# Nanobody swaps against a bacterial transposase domain

The target is a bacterial transposase IS200-like domain-containing protein: MPGTYSQILLHIVYSTKHREPWITDDIAERLYSYIGGIVRAEGGSLYSIGGIEDHVHLYLRWKPGTAVSDLMRTVKARSSLWIHNTFPHMAAFAWQEGYSVFSVSKSQEDAVKRYIATQAEHHQKGDFKSELLRLLRAHGVEFEERYVFD

The starting nanobody, numbered sequentially along its chain: QVQLVESGGGLVQAGGSLRLSCAASGRTSSLYTMGWFRQAPGKEREFVAAIQRSGGSTYYADSVKGRFTISRDNAKNTVYLQMNSLKPEDTAVYYCAASYWLLFLFIDELFNYWGQGTQVTVSS

Structure prediction before any mutation:
Amino acid sequence: MPGTYSQILLHIVYSTKHREPWITDDIAERLYSYIGGIVRAEGGSLYSIGGIEDHVHLYLRWKPGTAVSDLMRTVKARSSLWIHNTFPHMAAFAWQEGYSVFSVSKSQEDAVKRYIATQAEHHQKGDFKSELLRLLRAHGVEFEERYVFD
Amino acid sequence: QVQLVESGGGLVQAGGSLRLSCAASGRTSSLYTMGWFRQAPGKEREFVAAIQRSGGSTYYADSVKGRFTISRDNAKNTVYLQMNSLKPEDTAVYYCAASYWLLFLFIDELFNYWGQGTQVTVSS
Repeated sequence: MPGTYSQILLHIVYSTKHREPWITDDIAERLYSYIGGIVRAEGGSLYSIGGIEDHVHLYLRWKPGTAVSDLMRTVKARSSLWIHNTFPHMAAFAWQEGYSVFSVSKSQEDAVKRYIATQAEHHQKGDFKSELLRLLRAHGVEFEERYVFD
Repeated sequence: QVQLVESGGGLVQAGGSLRLSCAASGRTSSLYTMGWFRQAPGKEREFVAAIQRSGGSTYYADSVKGRFTISRDNAKNTVYLQMNSLKPEDTAVYYCAASYWLLFLFIDELFNYWGQGTQVTVSS
């Protein structure tokens, strides 16, 4: 879009369906690289991606002309298809419906980067729900706890 | 739980070469991104080079592109920086860094683990 200036930084979090632990170390790097390619093809810049077996965090710069929901639909559809075609034992793989997205101001960027950098040290299986609830509360997002992942 | 140990620093004449090594120990199987940063006296620490675990993707700062080569031996959990055509401006403490995340932005806040650094001095 000519004459448009933007800095849209996003922290996106989503899980496998039912938090199944599909994303093992032997497939994670290839999956993360594939998602990075999708984000770039859609016109974004993926800064980092990580997680554990049951969820993914994206830190990316996005553009003003396309909805985040369009990006995430494309990411989920294409990465799911790629997984099914690449790994015969993962035919049952699916992403959860939905995702969480948080805007990151430039002034808050260091805090988000530190959070991302320390993620692996603090994550345990089963911690994702607690972590998401903390992020929702910290960003002032209204939710009913009984409906988060249930 | 990861320890990074650099070696190979030293004093070298301009135009010379050095090879830095960084051995990782501990829980290393998921170190998806490893790389090198450097800090010259009175300057901020800056990115030099990074490599992804797959071994296919490498990234370089413009100031070192064409002169430095990063490589990785996953069996030894070791990353290398071959520095050729060294200049006095390359004089710095060189730090190895590693992340459990696949990185596409190479800034020090996104790396989980850091070595102690090794001095490289390039004399004119």

All structures and binding effects here are computed predictions, and none were measured.

## The CDR3 strand and the CDR1 edge

In CDR3, the binder's L103 only grazes target Y47 and S48, and its F111 grazes target A117. Does L103D/F111E strengthen predicted binding?

No, it is predicted to get far weaker, and the model cannot place the binder reliably. Two new acids may disturb a hydrophobic loop, though neither can be blamed separately. The starting design remains the incumbent.

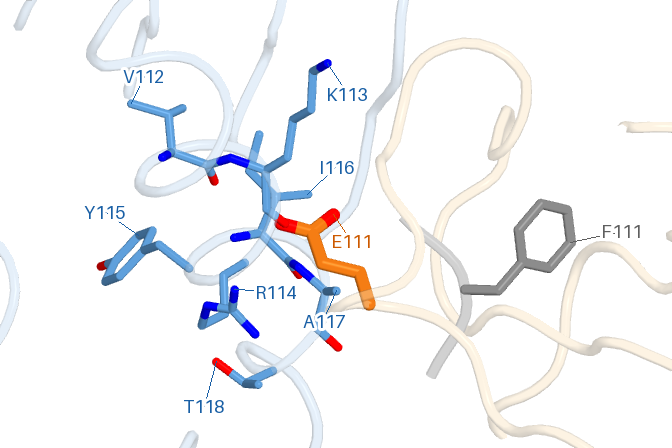
F111E, overlaid on the earlier pose near target K113, I116 and A117, with the old side chain gray, the new one orange and target residues blue. These views use one predicted model apiece and draw its polar contacts as dashes; a bond that most other predictions lack is treated as absent in the text.

The binder's S30, in CDR1, hydrogen-bonds to target D25. Would S30K be worth keeping for binding?

Not especially, as predicted binding barely changes. Lysine packs against D25 and forms a salt bridge, but binder Y32 and R53 lose their hydrogen bonds to that residue. The gains and losses may cancel, and serine stays.

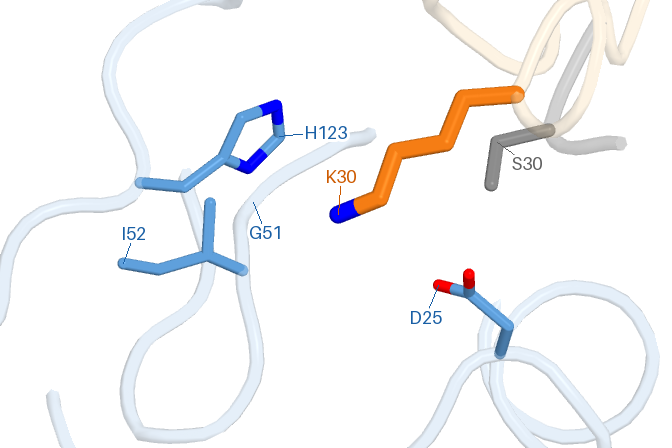
S30K beside target D25.

The binder's L105, in CDR3, rests on target Y47 and shares a backbone hydrogen bond with it. Does L105N help or harm?

It harms predicted binding greatly, leaving no dependable pose, and is dropped. Asparagine has the same backbone groups, so the likely loss is leucine's nonpolar cover over the tyrosine.

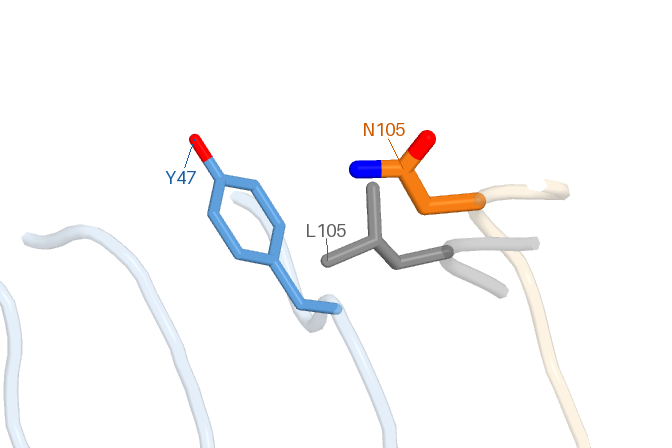
L105N beside target Y47.

## The helical flanks

Late in CDR3, the binder's N112 hydrogen-bonds to the backbone of target A117. What should N112K do to complex formation?

Complex formation is predicted to be favoured, and this variant becomes the incumbent. Lysine lies along target A117 and T118 and forms a salt bridge with E121, while binder Y32 gains contact with target A28. A long side chain with a positive tip plausibly suits this helix and its acid.

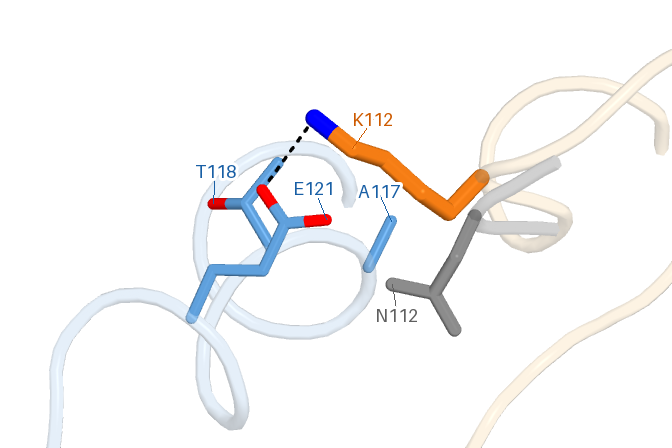
N112K with target A117, T118 and E121.

Nearby, the binder's L110 packs against target K113 and I116. Which direction does binding move with L110K?

Downward, by prediction, so leucine stays. The new lysine still touches K113 but loses I116 and brings two positive charges together. That repulsion and the lost hydrophobic contact probably outweigh the packing gained by other CDR3 residues.

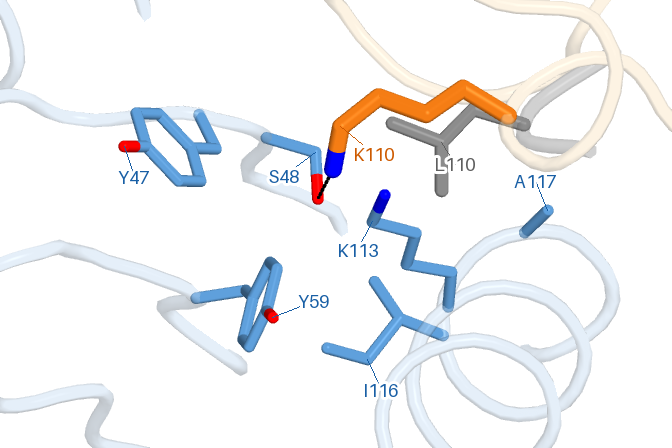
L110K with target S48, K113 and I116.

The binder's Y32, in CDR1, hydrogen-bonds to target D25 and lies against A28, E29 and the target's own Y32. Does Y32W hurt or help?

It hurts predicted binding and is set aside. Tryptophan keeps only the A28 and E29 contacts. Binder S30 also loses its bond to D25, R53 its salt bridge to target E29, and L102 its contact with target S33. The larger ring may unsettle the whole patch.

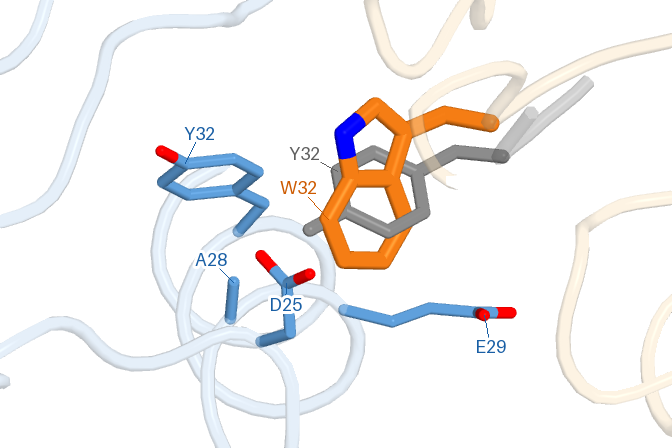
Y32W with target D25, A28, E29 and Y32.

## The middle of CDR3

The binder's L102 nestles among target E29, Y32, S33 and I49, pairing its backbone with I49. Its K112 touches target A117 and T118 and bridges to E121. Does L102I/K112N strengthen predicted binding?

No, the prediction is far weaker, with no credible pose, and the incumbent stands. Restoring N112 makes this simply the starting design with L102I, which points to isoleucine. Branching next to the backbone may fit this site poorly.

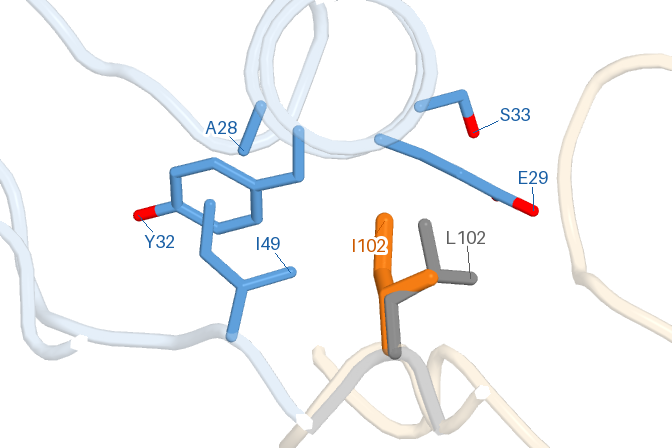
L102I with target E29, Y32, S33 and I49.

The binder's F104 covers target L46 and Y47 and pairs its backbone with Y47. Would F104T be worth adopting?

No, predicted binding declines sharply, and the model finds no trustworthy arrangement. In this incumbent, the ring's packing may be needed to seat CDR3 on the target's strand. Phenylalanine stays.

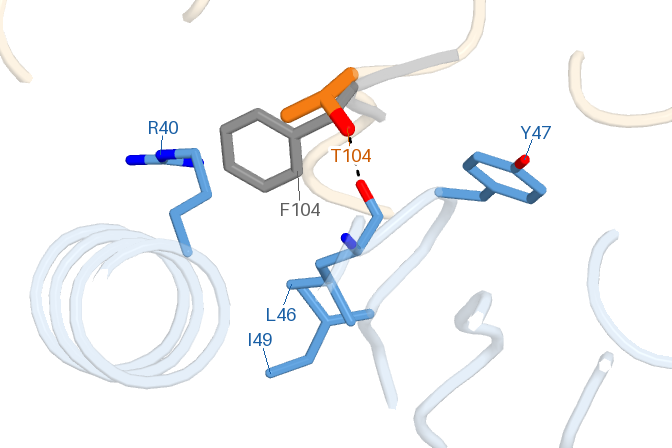
F104T with target L46, Y47 and I49.

The binder's W101 spreads over target S48, I49, G50, H57, I116 and Q119. Is W101Q a help or a harm?

It is predicted to help, giving a new incumbent. Glutamine keeps contact with I49, G50 and I116 and adds a hydrogen bond to S48. Although it touches less of the target, a slimmer polar side chain may fit better between strand and helix.

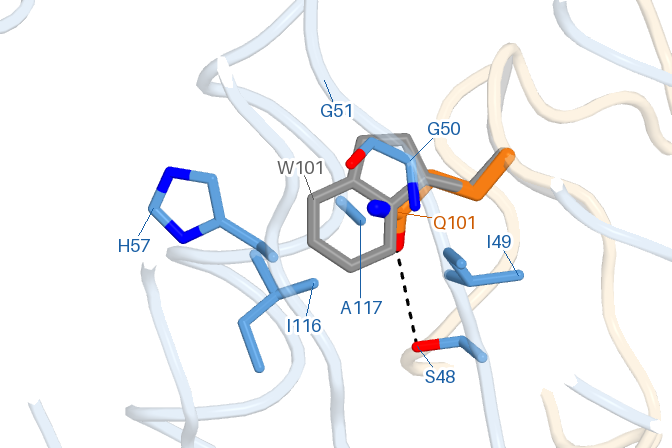
W101Q with target S48, I49, G50 and I116.

## CDR3 along the target's K113 helix

In this incumbent, the binder's L110 leans on target K113. What should L110H do to complex formation?

Complex formation is predicted to be strongly disfavoured, with no reliable pose, so the swap is discarded. Lysine also fared worse here, suggesting that the position prefers a nonpolar side chain against the hydrocarbon stem of K113.

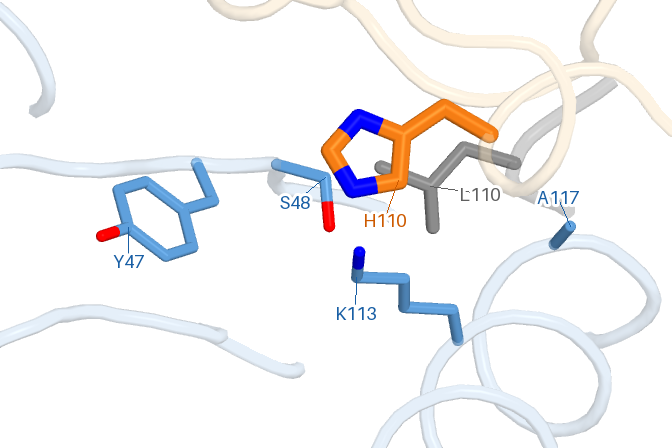
L110H with target S48, K113 and A117.

The binder's I107 also packs against target K113. Which way does binding move with I107T?

Predicted binding moves upward, and T107 joins the incumbent. Threonine hardly reaches K113, but binder E109 now packs and forms a salt bridge with target R114, and binder K112 packs against target E121. The benefit may be indirect, with a smaller residue letting the loop settle differently.

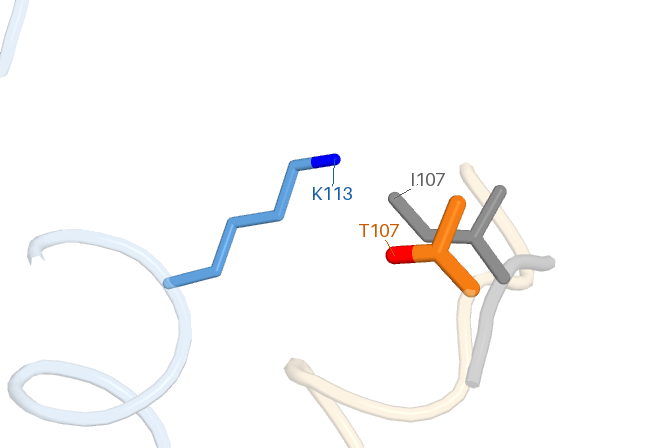
I107T beside target K113.

The binder's L102 now touches target Y32, S33 and I49, and its Y113 hydrogen-bonds to target E121. Does L102F/Y113E hurt or help?

It hurts predicted binding badly, and neither swap is kept. Phenylalanine retains the backbone bond to I49 and touches target E29 and Y32, but loses packing on S33 and I49. Glutamate puts a negative charge beside E121, and binder E109 loses its salt bridge to target R114. Poor fit, repulsion or both could be responsible.

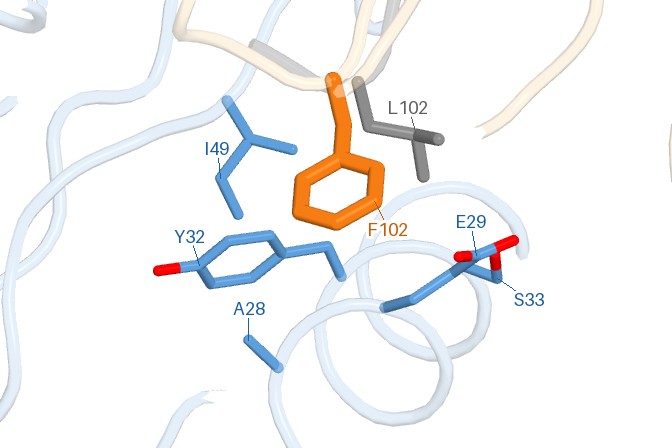
L102F with target E29, Y32, S33 and I49.

The binder's Y100, early in CDR3, lies against target A120 and E121. Does Y100G strengthen predicted binding?

No, it stays about the same, and the incumbent keeps tyrosine. Glycine makes no lasting contact with the target, so the ring's packing apparently contributes little.

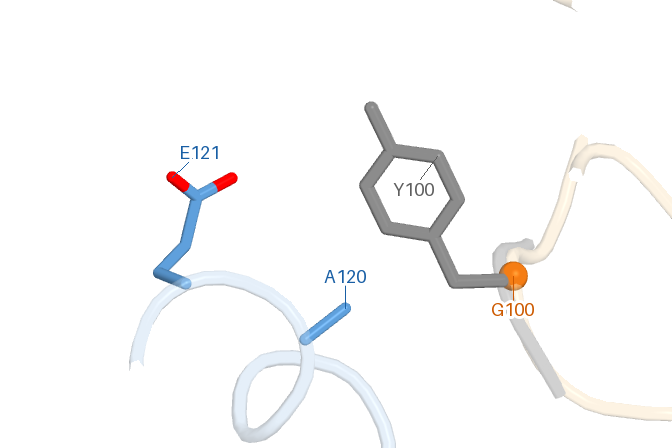
Y100G with target A120 and E121.

## CDR2 and the strand edge

The binder's Q52, in CDR2, just brushes target E29, while its K112 packs against target T118 and E121. Would Q52W/K112V be worth keeping?

Yes, predicted binding improves, and the pair enters the incumbent. Tryptophan packs against target S33, whereas valine only skims target A117 and T118. Binder F104 reaches target G36, and binder R53 and Q101 regain hydrogen bonds to target D25 and S48, respectively. Binder E109 loses its bridge to target R114, and L102 its packing on target I49. Neither swap can be credited alone, but lysine at 112 appears dispensable in this combination.

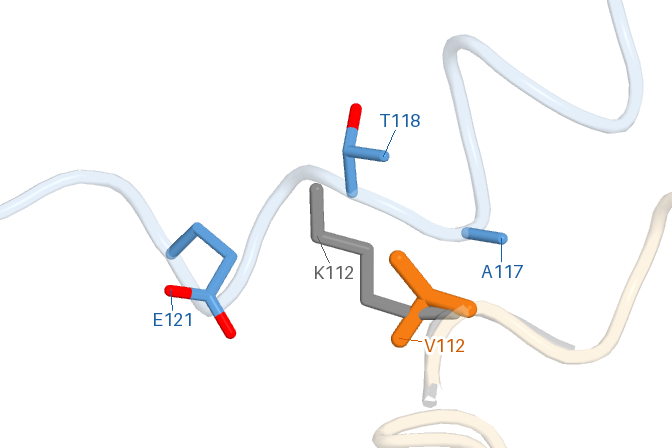
K112V with target A117, T118 and E121.

The binder's F104 now covers target G36, L46 and Y47, still pairing its backbone with Y47. Does F104T help or harm this incumbent?

Neither, really: predicted binding holds about level, and phenylalanine stays. Threonine keeps the Y47 bond and adds one to the backbone of target L46, while binder R53 regains its salt bridge with target E29. The same swap was very costly earlier, so the intervening changes may have reduced the dependence on this ring.

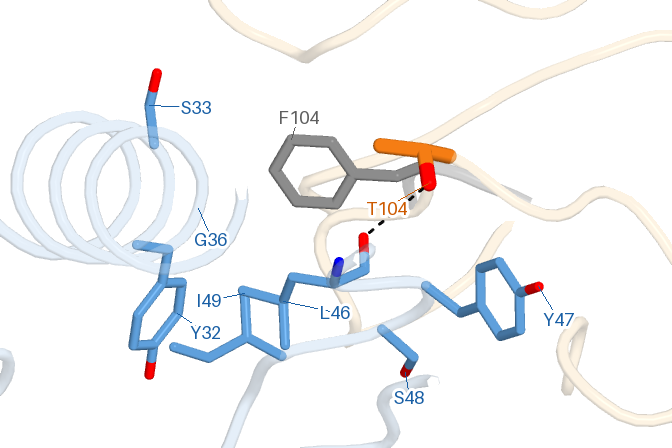
F104T with target G36, L46 and Y47.

## What this target wants from a binder

The best design carries Q52W/W101Q/I107T/N112V. It has a confidently modelled interface and is predicted to bind far better than the start: QVQLVESGGGLVQAGGSLRLSCAASGRTSSLYTMGWFRQAPGKEREFVAAIWRSGGSTYYADSVKGRFTISRDNAKNTVYLQMNSLKPEDTAVYYCAASYQLLFLFTDELFVYWGQGTQVTVSS

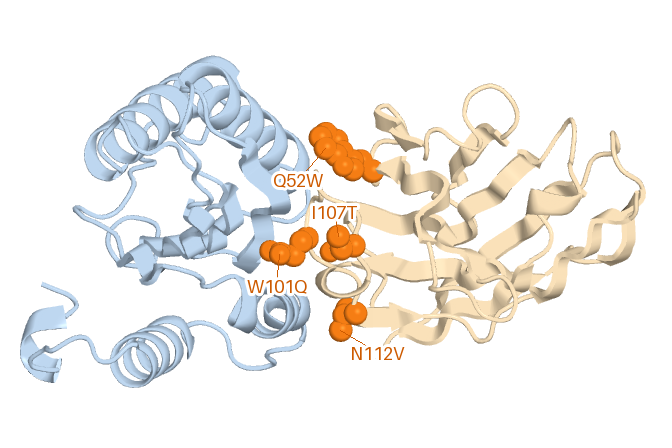
The whole final complex, with the target pale blue, the binder pale orange and side chains that differ from the start as orange spheres.

The predictions favour a CDR3 that pairs with the target's strand, using the backbones of binder 102, 104 and 105 against target I49 and Y47. They favour leucine at 102, facing the target's E29–S33 helix, and at 105, over Y47. Binder 101 does better with a slim hydrogen-bonding side chain beside target S48 than with tryptophan. Phenylalanine is the safer choice at 104, where tolerance for threonine depends on the rest of the design.

On one flank, the preferred models have binder S30, Y32, R53 and S54 hydrogen-bonding to target D25 and E29, with binder W52 on target S33, although W52 was only tested alongside V112. On the other, they favour small, polar threonine at 107 and leucine at 110 near target K113, and retain binder Y113 bonded to target E121. Positions 100 and 112 look more permissive.

The predictions argue against lysine or histidine at 110, asparagine at 105, isoleucine at 102 and tryptophan at 32. They also disfavour both paired swaps that put acids into CDR3, L103D/F111E and L102F/Y113E.